Biochemist: The target is a ferritin-like diiron domain-containing protein from Pseudomonadota.

Its sequence: MSYTMPEFLAHAIAMEREAAERYLELADMMEAHNNLEVASLFRDMVRYSNMHGDSIVERAAGHELPRLKSWQYRWVAPTEVGDEDAFDYTMNAWQALEYARENEARAMNFYRTVSETSTDPEIKTLAMEFATEEADHTMALDKMIAQTQRP

The starting minibinder, 64 residues long: MDDLDLDLDDEEREAYLKAARRYRRAREEGDEEAAIRAAMSISLLLFAANPDNYEAFREYMRSQ

The two are predicted to dock like this:
């Protein structure tokens, strides 16, 4: 599907807000399990995700942005389906990192697809830049997972 | 930033150096959006390499 600039920016904003909310939940969970270093990192990711979302809103000034359905941008639960509240309280550091990594990879793939399929050079360039940053996130999370023992 | 002691393999170091260059360029050009993106990447890459390096980076960012 070919996105217009307003549609692309709306998607990007929604994804940043979703990420901020999810990282906040993950930070609270890590803090509750006394994993304070990872919790601190996740709280910084909340701040950065919101700051980036705010800057995209500023870029979108003058556009009328469409409303999106939650399934267009919502983070996907871990492969094992279960009660979201139960996952919030039982998720260990390894599961939290895997959850974040899977969804950062989904964001990366979304932006790569937009970059490859868009006919708008500005969208192609911007999506490629976003995909590059998401790839860095995925690489870092992969390393953190490899250093973390699965319970 | 240049003073950070990093424990990165070659691929990770390349990603970090690229993100650091993006951050500096964004700051020089006044491109706040790109600076935020680069800072996010740097934060995750440094933490992944060594959480102690991450705290040094946070102190560096506070001084900016």
């Amino acid at each position: 599907m070919s996105y217009t600039m307003p549609e692309f920016l709306a998607h990007a904003i929604a994804m940043e807000r979703e990420a901020a909310e999810r990282y906040l939940e993950l930070a609270d969970m890590m803090e509750a399990h006394n994993n304070l270093e990872v919790a601190s990192l996740f709280r910084d990711m909340v701040r950065y995700s919101n700051m980036h979302g705010d800057s995209i809103v500023e870029r979108a000034a003058g556009h009328e942005l469409p409303r999106l359905k939650s399934w267009q941008y919502r983070w996907v639960a871990p492969t094992e389906v279960g009660d979201e509240d139960a996952f919030d309280y039982t998720m260990n550091a390894w599961q939290a990192l895997e959850y974040a990594r899977e969804n950062e990879a989904r964001a990366m793939n979304f932006y790569r697809t937009v970059s490859e399929t868009s006919t708008d050079p500005e969208i192609k360039t911007l999506a490629m830049e976003f995909a590059t940053e998401e790839a860095d996130h995925t690489m870092a999370l992969d390393k953190m997972i490899a250093q973390t023992q699965r319970p | 930033m240049d003073d950070l002691d990093l424990d990165l393999d070659d691929e990770e170091r390349e990603a970090y150096l690229k993100a650091a260059r993006r951050y500096r360029r964004a700051r020089e050009e006044g491109d706040e959006e790109a600076a935020i993106r680069a800072a996010m990447s740097i934060s995750l890459l440094l933490f992944a390499a060594n959480p102690d390096n991450y705290e040094a980076f946070r102190e560096y960012m506070r001084s900016q």

Structural biologist: Every structure and binding outcome here is a prediction from a modelled interface, not a measurement.

Biochemist: Does a variant with R37H and A49T outperform the starting binder?

Structural biologist: No, it is predicted to bind far worse. R37, in the binder's second helix, lies against target H52, F130 and E133 and forms a salt bridge with E129, while binder A49 only grazes target K143. The variant cannot be placed reliably on the target, so its contacts are unknown. Histidine probably lacks the reach and charge of arginine, but either substitution could be responsible. The starting design remains our reference.

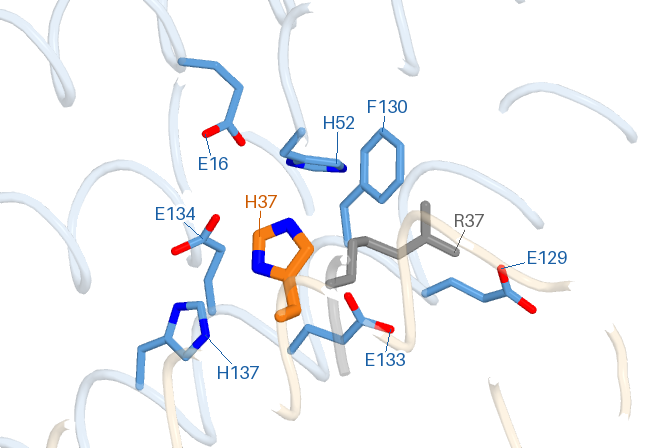
Binder R37H near target H52, E129, F130 and E133, with the old side chain gray, the new one orange and target residues blue. Only one of the repeated predictions is pictured each time, with dashes for its possible hydrogen bonds; the text follows the consensus of the predictions, so the two can differ.

Biochemist: Does R22H leave affinity intact?

Structural biologist: No, predicted affinity drops sharply. From the binder's first helix, R22 forms salt bridges with target E133 and D136, whereas histidine makes no lasting contact. Binder S41 also loses its hydrogen bond to target D136. This acidic patch seems to need a long, positive side chain, and histidine is shorter and mostly neutral.

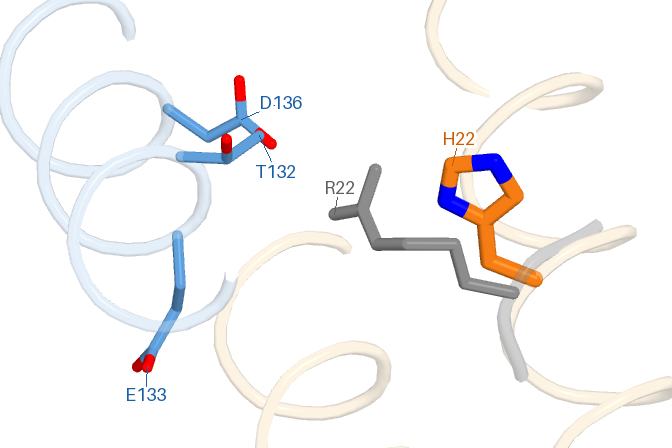
Binder R22H with target T132, E133 and D136.

Biochemist: I'm deciding whether to order Y23L. Does it bind better or worse than the reference?

Structural biologist: Better, by prediction, and it becomes the new reference. Neither tyrosine nor leucine at this first-helix position keeps a steady hold on the target, so the contacts don't explain the gain.

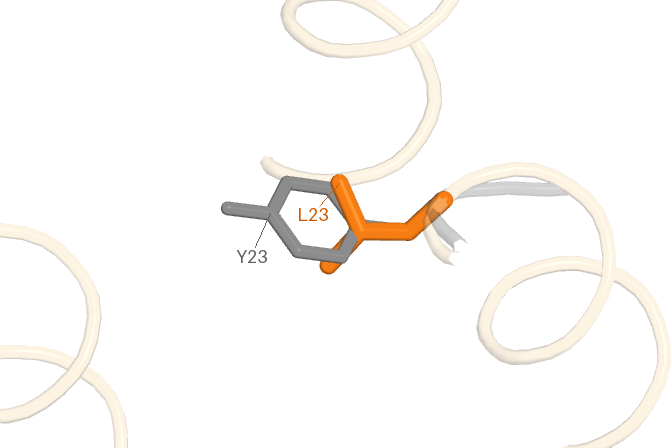
Binder Y23L, with no target residue near enough to be drawn.

Biochemist: I'm worried E12D might wreck binding. Should I be?

Structural biologist: No, it seems to leave modelled binding alone. Binder E12 rests against target M139 and K143 and pairs with the lysine's charge. Aspartate, one carbon shorter, keeps the salt bridge but no longer reaches M139. Nearby binder residues D7, L8 and A15 lose contacts, while R37 gains a hydrogen bond to target H52. With no net benefit, the reference keeps E12.

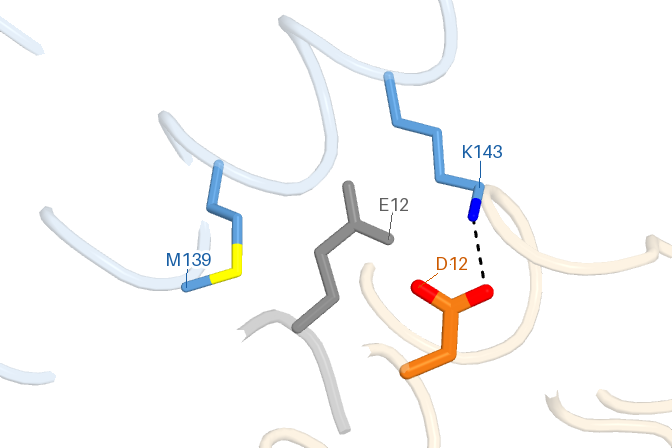
Binder E12D beside target M139 and K143.

Biochemist: Does E33L impair binding?

Structural biologist: Yes, predicted binding is severely impaired. E33, in the binder's second helix, touches target H52 and S55 and forms a salt bridge with R59. Leucine retains only the S55 contact, and a new salt bridge from binder R37 to target E133 doesn't make up the difference. I infer that a hydrophobic side chain is a poor match for this polar patch.

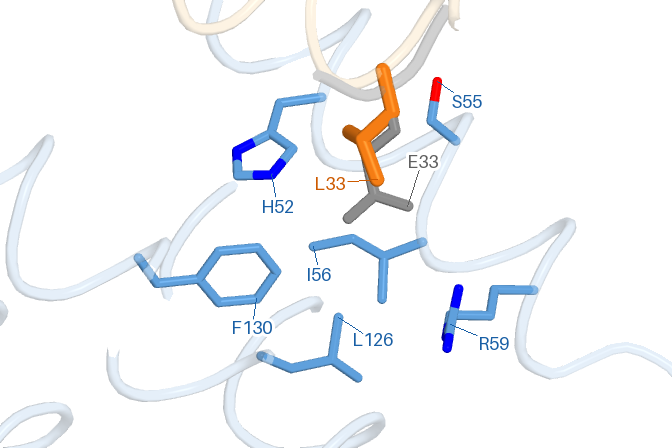
Binder E33L among target residues including H52, S55 and R59.

Biochemist: Is binding diminished in the A48Y variant?

Structural biologist: Yes, it is expected to be greatly diminished. Binder A48 nestles against target A140, K143 and M144, and its backbone hydrogen-bonds to Q147. With tyrosine there, no dependable bound arrangement emerges. A space that fits a methyl group probably can't take an aromatic ring without pushing the helices apart.

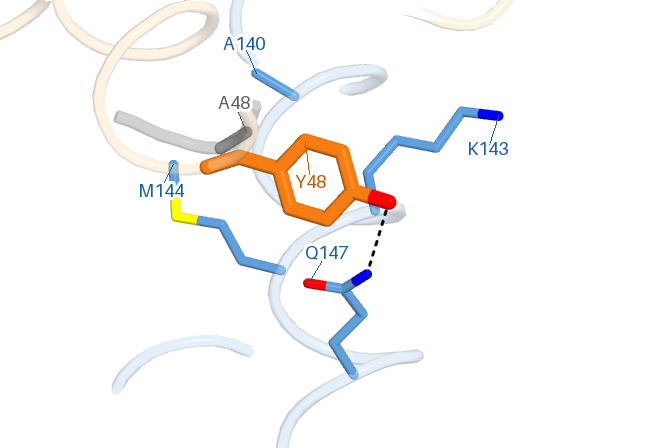
Binder A48Y with target A140, K143, M144 and Q147.

Biochemist: Does pairing A49N with Y54F beat the reference?

Structural biologist: No, its computed binding falls far short. Binder position 49 just brushes target K143 as either residue. Y54, in the binder's third helix, lies against target L41 and D44 and hydrogen-bonds to D44. Phenylalanine preserves the packing but has no hydroxyl for that bond. Binder L8 also loses target K143, while binder P51 picks up target E37. The missing hydrogen bond is a plausible cause, though the pair doesn't isolate it.

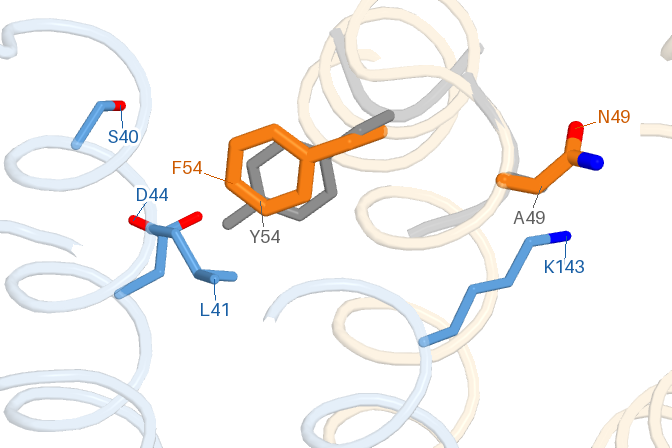
Binder Y54F and A49N with target S40, L41, D44 and K143.

Biochemist: Does affinity hold up with L45V?

Structural biologist: No, modelled affinity falls steeply. L45, in the binder's second helix, sits against target A140, which the shorter valine hardly reaches. Binder D7 and L8 also let go of target K143, and binder E12 of target M139. Leucine's length is probably needed to meet so small a partner, and valine's branching close to the backbone also suits a helix less well.

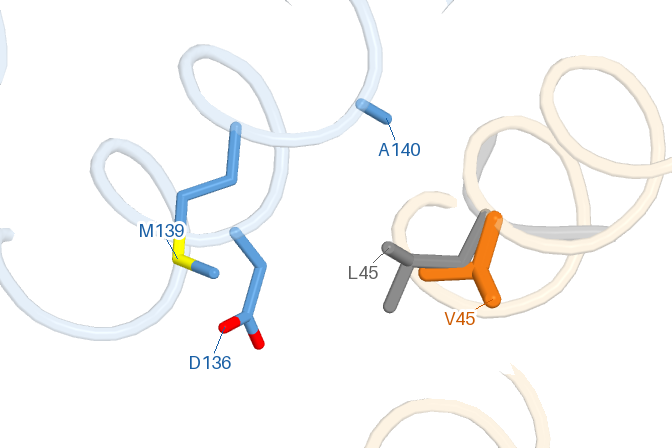
Binder L45V opposite target D136, M139 and A140.

Biochemist: If I order S43M, should I expect better or worse binding?

Structural biologist: Better; predicted binding improves. Binder S43 only skims target L41, M45 and Y48, whereas methionine settles against the Y48 ring. Its long, flexible, nonpolar side chain likely fills space that serine leaves empty. Elsewhere, binder R37 gains a hydrogen bond to target H52, and binder D52 comes near the like charge of target E37. S43M joins Y23L in the reference.

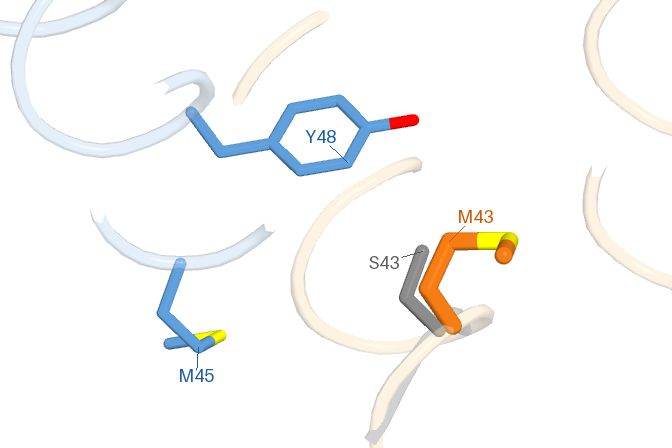
Binder S43M beside target M45 and Y48.

Biochemist: Should I worry about making M40R and L44F together?

Structural biologist: No, they are predicted to enhance binding. Binder M40 touches target Y48 and H137. Arginine keeps both and adds packing with target M45, salt bridges to E16 and E133, and hydrogen bonds to S49 and H52. Binder L44 contacts target L41, M45 and H137, and phenylalanine extends that to A140, L141 and M144. Arginine apparently crosses a nonpolar surface to reach polar partners, while the ring fills a broad hydrophobic patch. Neither can take sole credit, and both enter the reference.

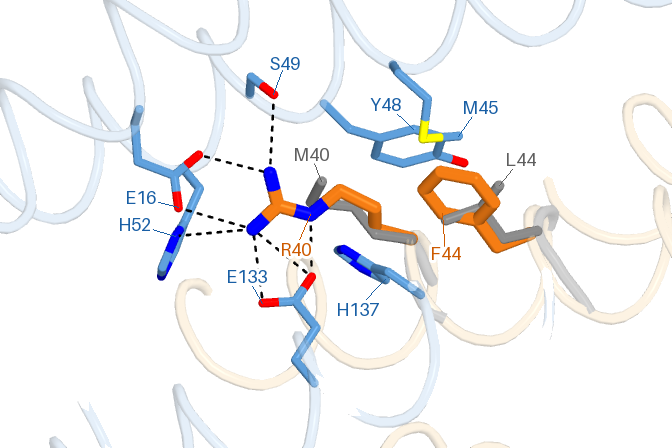
Binder M40R and L44F with target E16, M45, Y48, S49, H52, E133 and H137.

Biochemist: Does D52S hurt binding?

Structural biologist: No, computed binding is about the same. D52, in a binder loop, sits near target E37, another negative charge. Serine removes that pairing and makes no stable contact itself, while binder Y54 gains hydrogen bonds to target S40 and the backbone of L41. The repulsion presumably costs little, and D52 stays.

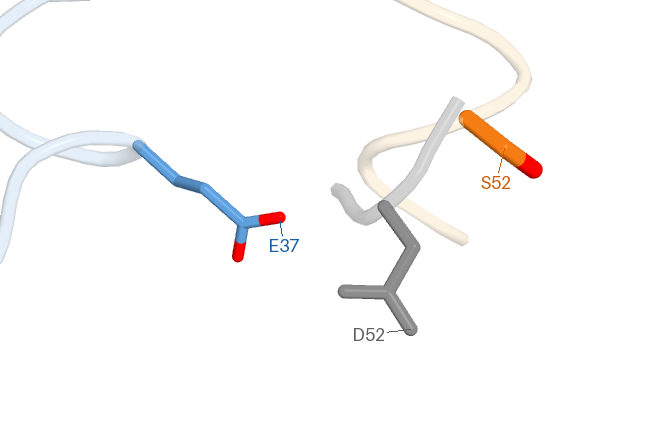
Binder D52S near target E37.

Biochemist: Is binding diminished with E12K plus E33S?

Structural biologist: No, it is predicted to be much the same, so the reference stands. Binder K12 still lies against target M139 and K143 but loses the salt bridge, and binder D7 forms one with K143 instead. At binder position 33, serine exchanges glutamate's contacts with target S55 and R59 for a hydrogen bond to H52. Neither original salt bridge looks indispensable, perhaps because other polar contacts compensate. Unlike leucine, serine keeps position 33 polar, although the two substitutions could be offsetting each other.

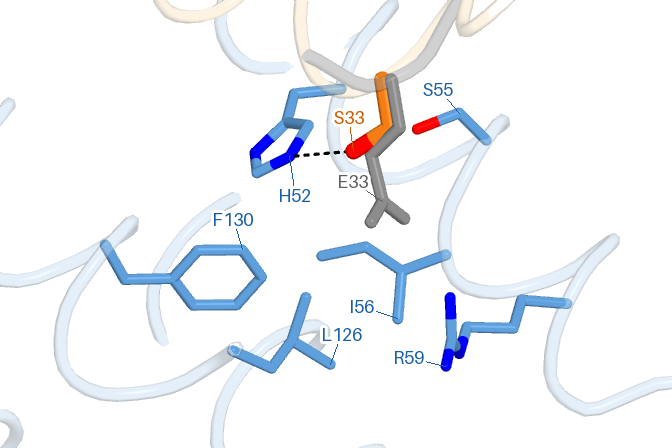
Binder E33S among target residues including H52, S55 and R59.

Biochemist: Does R40V outperform the reference?

Structural biologist: No, it underperforms in predicted binding. Valine still touches target M45, Y48 and H137, but gives up the salt bridges to E16 and E133 and the hydrogen bonds to S49 and H52. Binder A39 also slips off target Y48. This suggests that arginine's charged tip contributes something that nonpolar contact from valine can't supply.

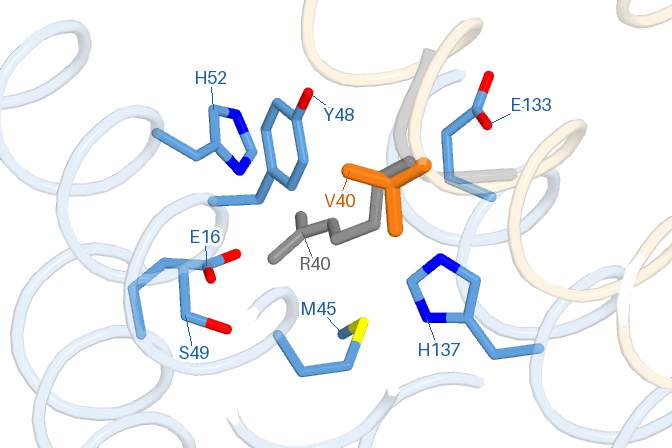
Binder R40V with target E16, M45, Y48, S49, H52, E133 and H137.

Biochemist: Do E12N and A48N together preserve affinity?

Structural biologist: No, expected affinity drops. Binder N12 keeps target M139 but loses K143, salt bridge included. Binder N48 still touches target K143 and hydrogen-bonds to the backbone of A140, but alanine's packing with A140 and backbone bond to Q147 are gone. Since position 12 tolerates other changes, I suspect the extra bulk at 48, without being able to separate the two.

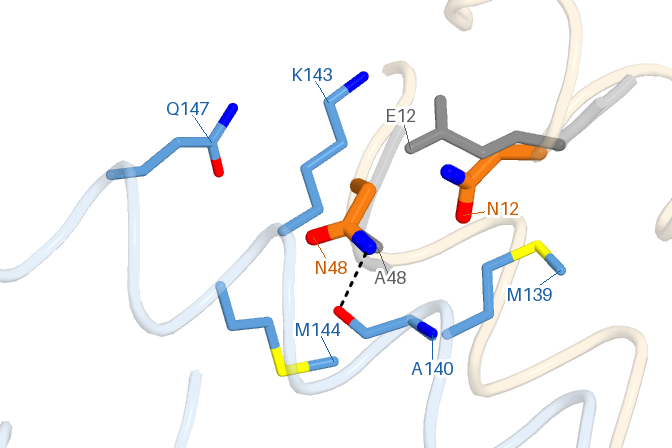
Binder A48N and E12N with target M139, A140, K143, M144 and Q147.

Biochemist: I'm considering R37S with L45H. Better or worse than the reference?

Structural biologist: Far worse, according to the prediction. Binder R37 spans target H52, E129, F130 and E133, while serine offers just a hydrogen bond to E133. At binder position 45, histidine leans on target D136 instead of A140, and neighbouring binder F44 loses target L41. Both the lost reach at 37 and the displaced hydrophobic contact at 45 could matter.

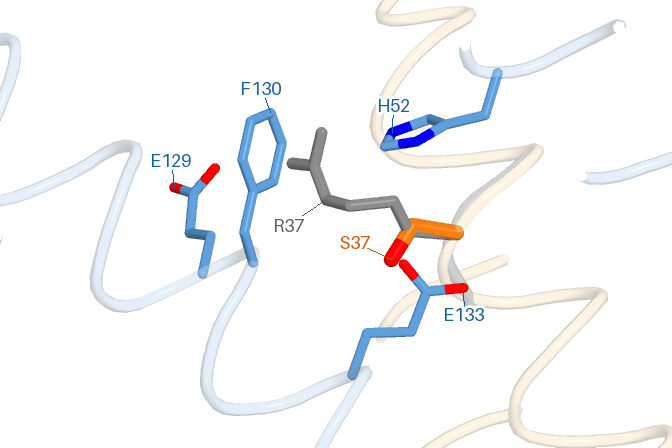
Binder R37S with target H52, E129, F130 and E133.

Biochemist: Should R22H worry me on the current reference?

Structural biologist: Yes, binding is predicted to worsen. Here binder R22 forms a salt bridge with target D136, and histidine again finds no steady partner. Binder F44 also loses target M144. The penalty is milder than before, possibly because binder R40 now engages target E133.

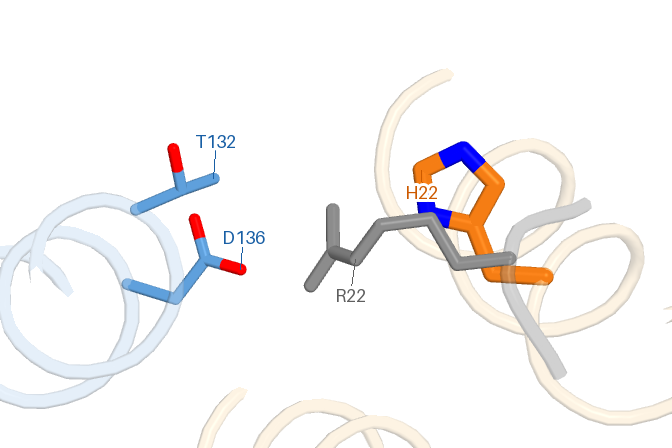
Binder R22H near target T132 and D136.

Biochemist: Which design comes out best overall?

Structural biologist: The one carrying Y23L, M40R, S43M and L44F. It is predicted to bind far better than the start, and its interface is modelled with confidence.

Its sequence: MDDLDLDLDDEEREAYLKAARRLRRAREEGDEEAAIRAARSIMFLLFAANPDNYEAFREYMRSQ

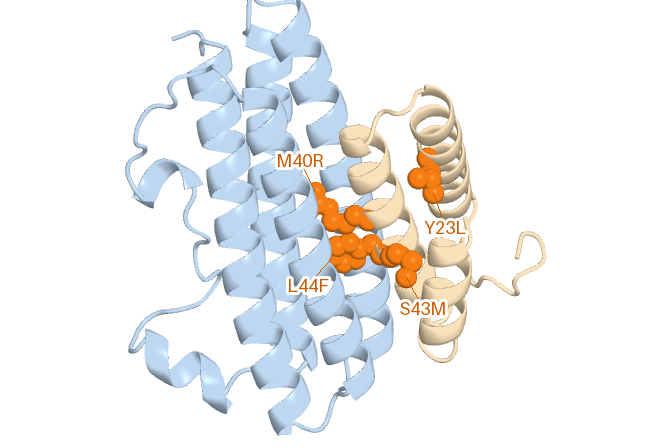
The whole final complex, with the target pale blue, the binder pale orange and side chains that differ from the start as orange spheres.

Biochemist: So what does this target want from a binder?

Structural biologist: The predictions favor a second helix with a well-filled hydrophobic face. That means methionine at binder position 43 against target Y48, phenylalanines at 44 and 47 over the patch around target L41 and M144, and leucine at 45 reaching target A140. Binder position 48 does best as a small alanine.

Around that face, they favor long, positive side chains for the target's acids: arginine at binder position 22 for D136, at 37 for E129, and at 40 for E16 and E133. Binder position 33 seems to prefer a polar residue, and 54 a tyrosine that can hydrogen-bond to target D44. The evidence for 37, 44 and 54 comes only from paired substitutions, and that for 47 from contacts alone. Leucine at 23 helps for no visible reason, while 12 and 52 allow some latitude.

They disfavor bulk at binder position 48, a shorter side chain at 45, leucine at 33, and replacing those arginines with residues that lack their reach and charge.